# Side-chain swaps in a minibinder against a Clostridium DUF3783 protein

The surface covered by the binder comprised helices, strands and adjoining loops of a DUF3783 domain-containing protein from Clostridium. The binder was a 63-residue miniprotein with three helices.

Target sequence: MIGLNRKVLLVYGFNEEEKSILKKLVIENKIPSFKCIDKSMATNSLECILCDVDNSKYYGELPEEKVVLFNSCKDKEVTKAISTIKENISMDVIFAMVTETSVKWSFKELLEHLIEEREWFKNNSK

Starting binder sequence: QSEREFRRFILRFKREFQRAARRGDRRRARRLVRDFLEAAREDFGSDTYLQYIAEALQYLKED

Backbone model:
């Protein structure tokens, strides 16, 4: 409950250099702060991750994607963060919002869904 | 909130944004981005893929 109102970015798939850049962007460009998701958290719900509750460890594989999830961020914060990250880190990032629906999903479920949506739109947006 | 409805919503946003951009209607373009984010947050849970927002922001940045 309390974590659901936390203004934070959940980030996955950034290497250590990229995370260092993200820290600078939080300070210098005033984008929201972030919490890293690592592969071992993949079967935990976003709700648990947001509340810093550690339920289980995942031992399998996850897709190698860069992901930024916006939790409780205002529209201008979302748009500024997207622009800032694309300019300074990578053009190849999946951006999504955490919602009342997705917050109850595991990160693995959400990541697989976002990849499926990306593929669908690649095939259907001509 | 079916996935089909969300996909139609995203494609409609793309079409409307491109129309506003061709007309140079930057106020409408910004409003479309705002309305998309609001609807995605409220109406379309886990289906909130922001790719077209990223493309829209590229257009608006040249302002």
């Amino acid at each position: 409950m309390i974590g659901l109102n936390r203004k934070v970015l959940l980030v996955y798939g950034f290497n250590e250099e990229e995370k260092s850049i993200l820290k600078k962007l939080v300070i210098e460009n005033k984008i929201p702060s972030f919490k890293c998701i690592d592969k071992s958290m993949a079967t935990n719900s976003l709700e648990c991750i947001l509340c810093d509750v550690d339920n289980s460890k995942y031992y399998g594989e996850l897709p190698e994607e860069k992901v930024v999830l916006f939790n409780s961020c205002k529209d201008k914060e979302v748009t500024k963060a997207i622009s800032t990250i694309k300019e300074n880190i990578s053009m190849d990032v999946i951006f999504a919002m955490v919602t009342e629906t997705s917050v109850k999903w595991s990160f693995k479920e959400l990541l697989e869904h976002l990849i499926e949506e990306r593929e669908w739109f690649k095939n259907n947006s001509k | 909130q079916s996935e089909r409805e969300f996909r139609r919503f995203i494609l409609r946003f793309k079409r409307e944004f491109q129309r506003a951009a061709r007309r140079g209607d930057r106020r409408r373009a910004r409003r479309l981005v705002r309305d998309f984010l609001e609807a995605a947050r409220e109406d379309f849970g886990s289906d909130t893929y922001l790719q077209y927002i990223a493309e829209a922001l590229q257009y608006l940045k040249e302002d």

All structures and binding outcomes described here were predictions, with no affinity measurements behind them. Each step made one or more swaps in the best design so far; swapped residues always belonged to the binder.

## 1. E3R+D47F

According to the prediction, E3R+D47F bound better than the starting design, which could not be placed reliably on the target. Arg3 formed a salt bridge with target Glu116, and Phe47 lay against target Trp105 and His113. A complementary charge and an aromatic ring plausibly suited this patch better than two carboxylates. Both swaps were kept.

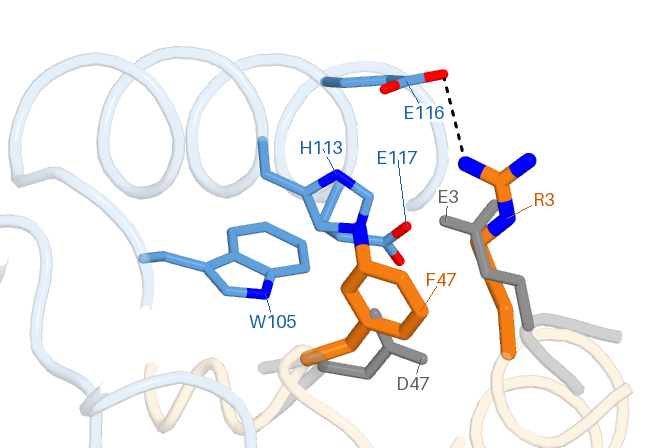
E3R+D47F, with old side chains gray, new ones orange, and target Trp105, His113, Glu116 and Glu117 blue. The close-ups each come from a single predicted structure, whose polar contacts are dashed; some don't hold up in repeat predictions, and the text doesn't count them.

## 2. S46L+Y52M

With S46L+Y52M in place, the binder roughly matched the best design so far in predicted binding. Position 46 moved from target Thr101 to Trp105, while Met52 touched target Phe121 as tyrosine had. The exchanges appeared to be even, and neither was kept.

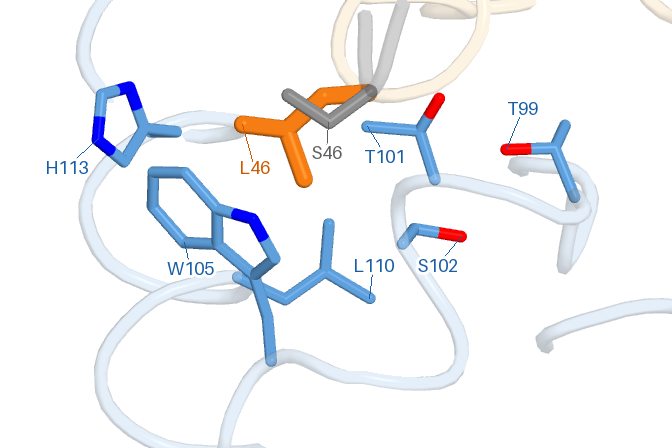
S46L near target Thr101, Trp105 and His113.

## 3. T48S+A54S+Q58D

After T48S+A54S+Q58D, the binder was expected to bind more tightly. Ser48 preserved threonine's backbone pairing with target Met97 and added a side-chain hydrogen bond to that backbone. Where Ala54 and Gln58 had made little or no contact, Ser54 hydrogen-bonded to target Lys86 and Asp58 formed a salt bridge with it. Any of these polar pairings might have helped, and all three swaps were carried forward.

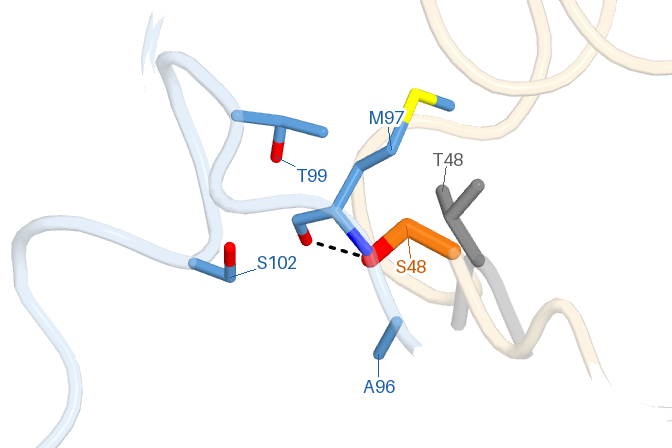
T48S near target Ala96, Met97 and Thr99.

## 4. L37V+S48A+K61R

For the L37V+S48A+K61R variant, computed affinity declined. Ala48 lacked the hydroxyl that had bonded to target Met97, and Arg61, although still positive, lost lysine's salt bridge with target Glu87. These losses may have outweighed the added contact between Val37 and target Met97. The swaps were dropped.

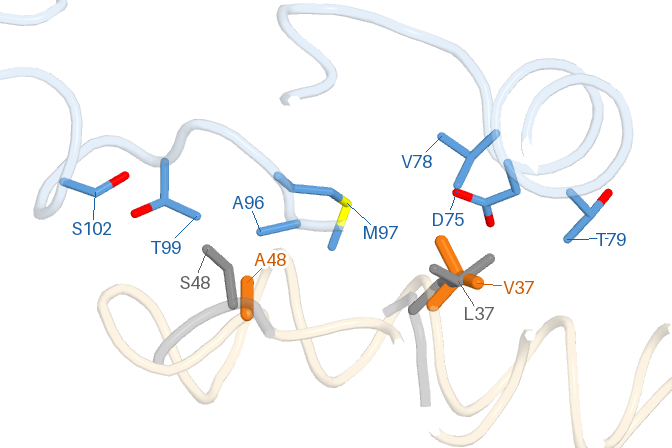
L37V+S48A near target Asp75, Val78 and Met97.

## 5. R7V+S54W

Under R7V+S54W, modelled binding was worse. Val7 touched target Trp120, Phe121 and Asn124 but gave up arginine's salt bridge with Glu117. Trp54 rested on target Lys86 and Met91 without serine's hydrogen bonds. Extra nonpolar contact apparently did not repay the lost polar bonds, and the pair was discarded.

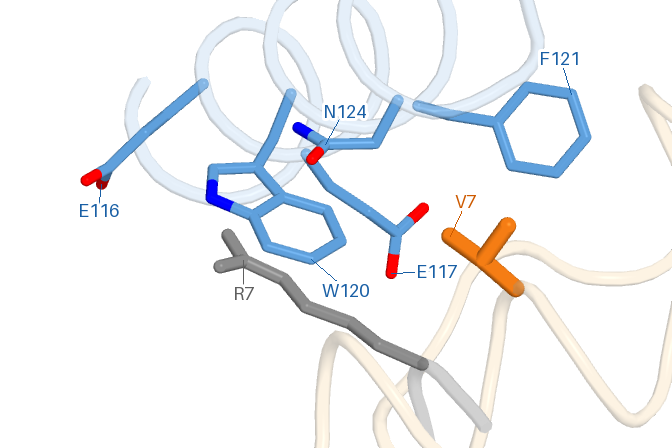
R7V near target Glu117, Trp120 and Phe121.

## 6. L57Y+K61Y

In this binder, L57Y+K61Y reduced predicted binding. Tyr57 hydrogen-bonded to target Ser83 but left Thr79 and Ile82, which leucine had covered. Tyr61 found no stable partner to replace target Glu87. Either loss could have mattered, and neither swap was retained.

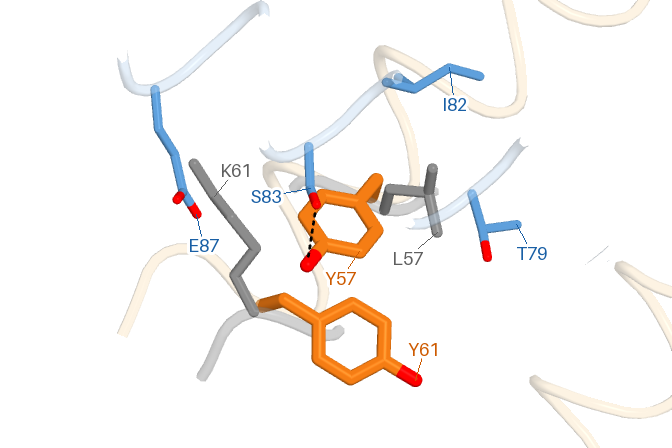
L57Y+K61Y near target Thr79, Ile82, Ser83 and Glu87.

## 7. K14E+A40M+R41Y

The prediction had K14E+A40M+R41Y binding worse than the best design so far. Tyr41 still touched target Met97 but lost arginine's salt bridge with Asp75 and hydrogen bond to the Cys73 backbone, a plausible cost. Glu14 traded packing on target Phe121 for a hydrogen bond to Ser125, and Met40 remained as peripheral as alanine. The variant was set aside.

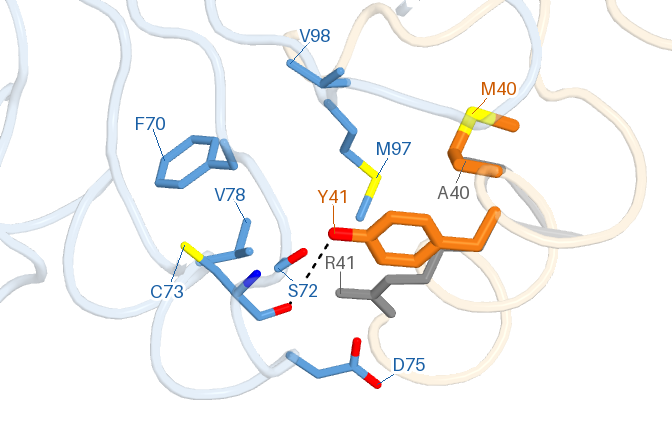
A40M+R41Y near target Cys73, Asp75 and Met97.

## 8. L11R

With L11R in place, the binder was computed to perform about as well as the best design so far. Arginine lay against target Trp120 as leucine had, perhaps using its aliphatic stem as a substitute. Leu11 stayed.

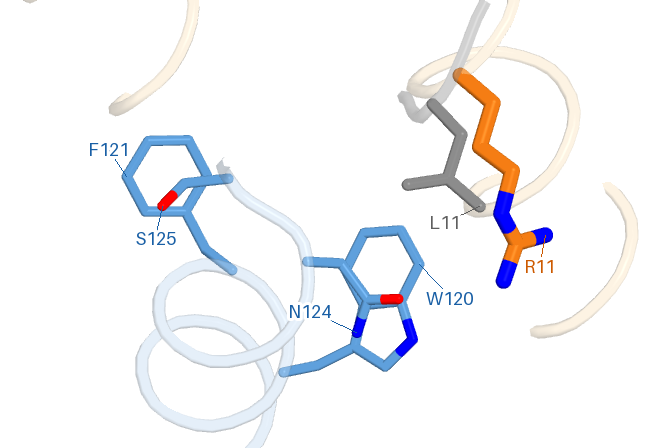
L11R near target Trp120 and Phe121.

## 9. A40E+L50Q

After A40E+L50Q, the binder was predicted to bind far more loosely, and no reliable complex emerged. Leu50 had nestled among target Phe70, Phe95, Ala96 and Met97 while pairing with the Phe95 backbone. A polar amide probably fitted this hydrophobic site poorly, although a new charge at position 40, near target Met97, could also have hurt. Both swaps were dropped.

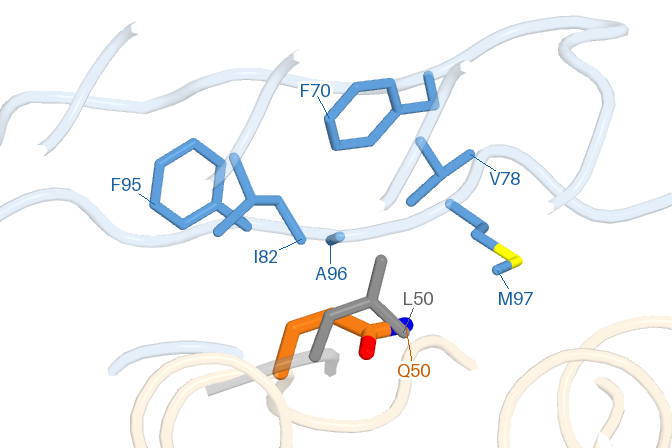
L50Q with target Phe70, Phe95, Ala96 and Met97.

## 10. R3P+L50Q

For R3P+L50Q, predicted affinity fell sharply, and the binder's placement was again uncertain. Proline removed the arginine that had paired with target Glu116 and Glu117. The recurrence of L50Q pointed toward Leu50 as an anchor, although that swap was never tested alone. The variant was discarded.

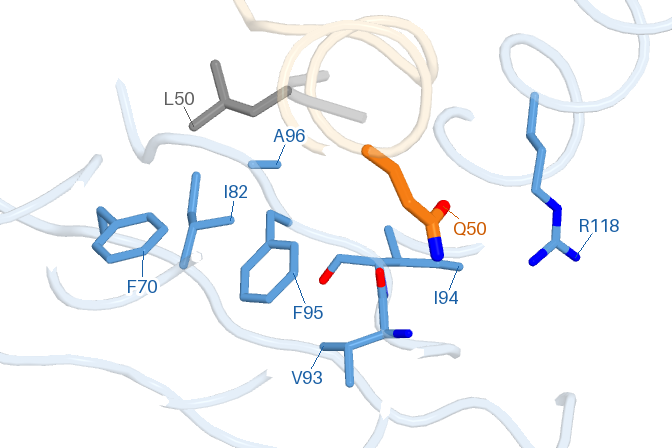
L50Q laid onto the earlier design's pose, with target Phe70, Ile82 and Phe95.

## 11. Q51I

Under Q51I, computed binding was far better. Glutamine had only grazed target Val93, Ile94 and Phe95, whereas isoleucine packed against Phe121. Binder Phe6, Arg7 and Leu11 also closed onto that ring, suggesting that one nonpolar loop residue helped organize a cluster with the first helix. The swap was kept.

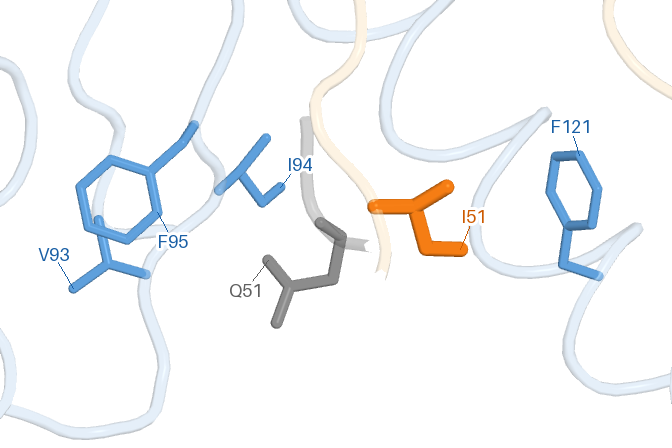
Q51I near target Ile94, Phe95 and Phe121.

## 12. Y52W

In this binder, Y52W did not appreciably alter predicted binding. Tryptophan replaced tyrosine's hydrogen bond to target Ser125 with packing on Phe121, while binder Phe6 and Arg7 left that ring. Gains and losses may have balanced, and Tyr52 stayed.

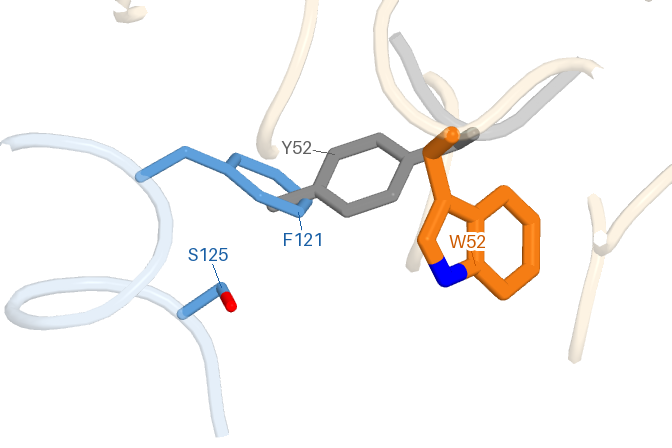
Y52W near target Phe121 and Ser125.

## 13. R3E+D35L+F36A

According to the prediction, R3E+D35L+F36A bound worse than the best design so far. Glu3 lost the salt bridges with target Glu116 and Glu117 and sat close to the latter, probably repelling it. Positions 35 and 36 had no lasting target contact before or after, though effects on the binder's fold were possible. None of the swaps was kept.

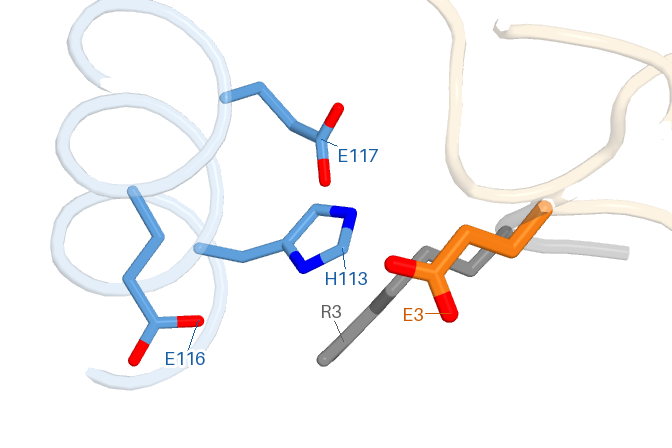
R3E near target His113, Glu116 and Glu117.

## 14. I10M+Y52M

With I10M+Y52M in place, the binder fell far short of the best design so far in modelled binding. Both methionines touched target Phe121, and Met10 also reached Trp120, but binder Phe6, Arg7 and Leu11 lost contact with Phe121. The tyrosine bond to target Ser125 disappeared too. Y52M had been tolerated in step 2, so I10M or the new surroundings created by Ile51 may have mattered. The pair was dropped.

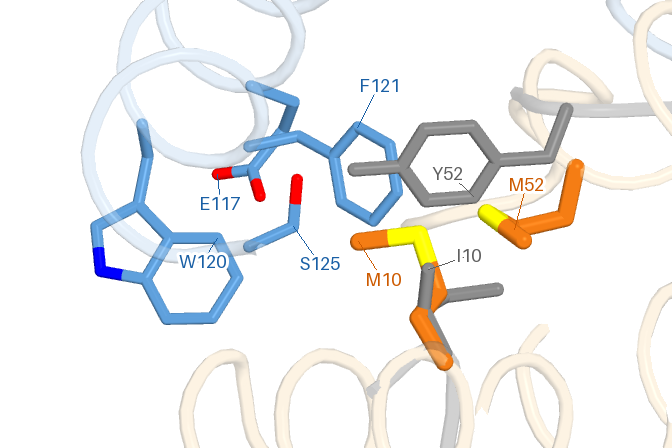
I10M+Y52M near target Trp120, Phe121 and Ser125.

## 15. K14Y

After K14Y, the binder was expected to bind much more loosely. Lysine had hydrogen-bonded to target Ser125; tyrosine instead leaned on Ser125 and Phe121, and binder Phe6, Arg7 and Leu11 withdrew from the latter. The bulky ring may have disrupted the cluster, and Lys14 was retained.

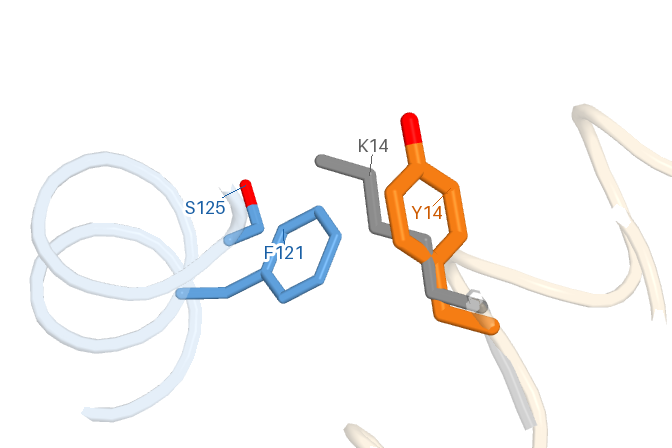
K14Y near target Phe121 and Ser125.

## 16. R7T+R41A

For the R7T+R41A variant, computed affinity declined steeply. Thr7 only brushed target Trp120, and Ala41 scarcely reached target Met97 and Thr99. The arginines' salt bridges with target Glu117 and Asp75 were gone, probably loosening two separate parts of the interface. Both arginines stayed.

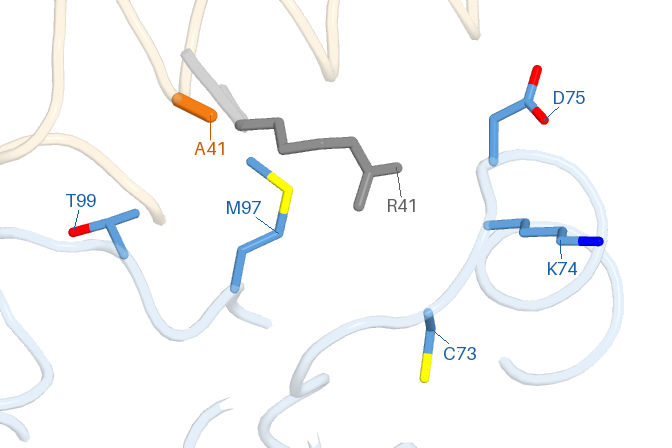
R41A near target Cys73, Asp75 and Met97.

## 17. D43E

Under D43E, predicted binding was worse. Neither side chain held a steady contact with the target. Packing shifted elsewhere, with binder Phe47 leaving target Glu117, but the contacts offered no clear explanation. The variant was set aside.

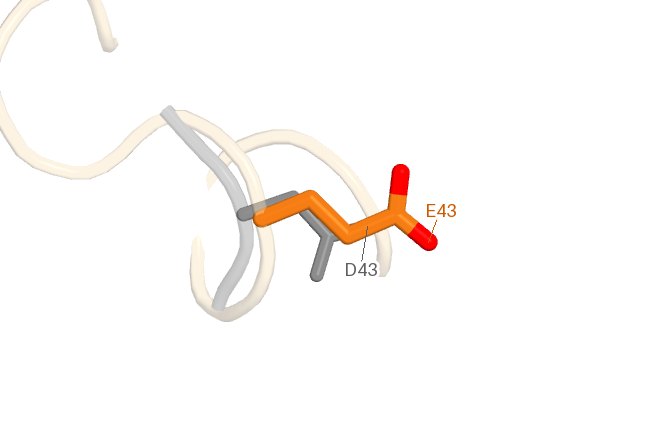
D43E, with no target residue close enough to be drawn.

## 18. R4E+D43E

In this binder, R4E+D43E boosted predicted binding. Neither position engaged the target before or after. Because D43E alone had been unfavorable, the gain appeared to come from R4E, at least in this pairing. Glu4 might have eased charge repulsion within the binder's arginine-rich first helix, but the contacts did not show a cause. Both swaps were kept.

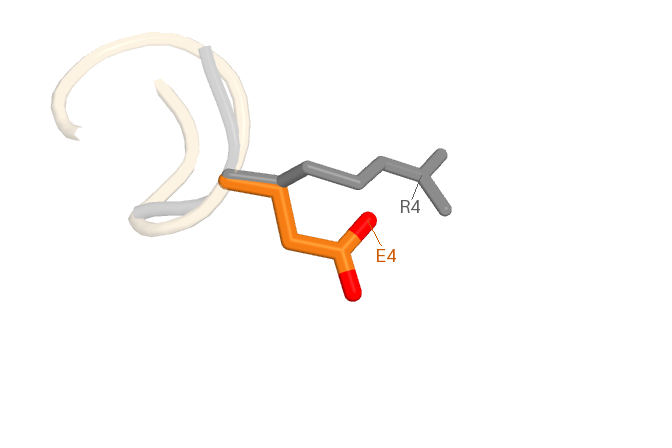
R4E, with no target residue close enough to be drawn.

## 19. I10L+R30E+E42R

The prediction had I10L+R30E+E42R binding far worse than the best design so far. Leu10 still touched target Phe121, but binder Phe6 and Arg7 no longer did, and Lys14 lost its bond to target Ser125. The charge reversals at positions 30 and 42 lay outside the interface, and their effects could not be separated from the change of shape at position 10. The variant was discarded.

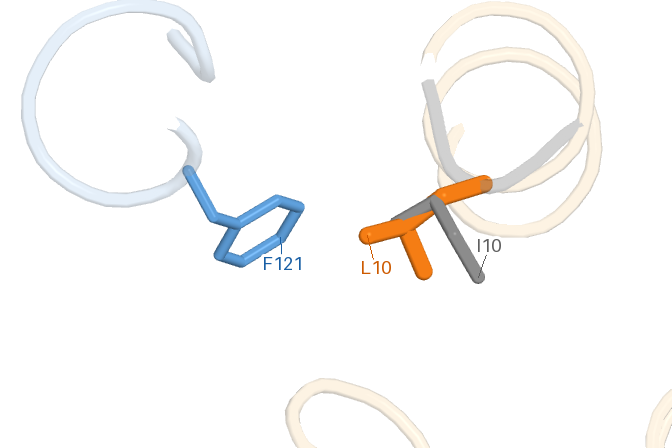
I10L near target Phe121.

## The final design and the target's preferences

The best design overall came from step 18 and carried E3R+R4E+D43E+D47F+T48S+Q51I+A54S+Q58D. It was predicted to bind far better than the start, with a confidently modelled interface.

Final binder sequence: QSREEFRRFILRFKREFQRAARRGDRRRARRLVRDFLEAAREEFGSFSYLIYISEALDYLKED

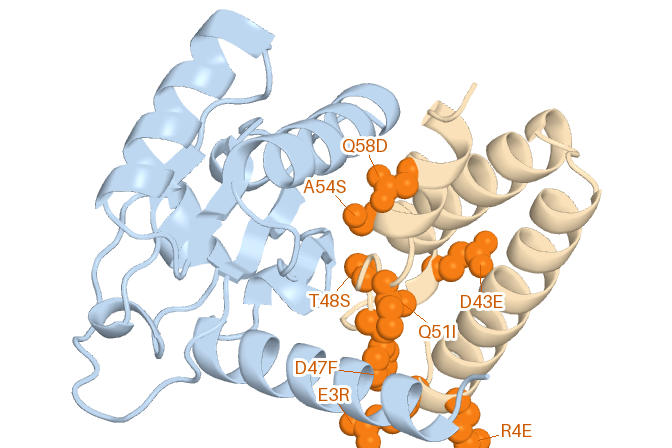
The final complex, with the target pale blue, the binder pale orange and side chains differing from the start as orange spheres.

The predictions favored a binder loop that paired its backbone with target Phe95 and Met97 and presented nonpolar side chains: Leu50 toward target Phe70 and Phe95, Phe47 toward His113, Tyr49 toward Ile94 and Leu114, and Ile51 toward Phe121. Binder Phe6, Arg7, Ile10 and Leu11 completed the cluster around that last ring.

Around this core, they favored complementary polar groups: binder Arg3 and Arg7 at the target's Glu116 and Glu117 patch, Arg41 at target Asp75, Ser54 and Asp58 at target Lys86, and Lys61 at target Glu87. Binder positions 11, 46 and 52 tolerated some variation. The predictions disfavored variants that made position 50 polar, placed tyrosine at 14, replaced Ile10 or gave up salt bridges, although most of those changes were tested only alongside other swaps.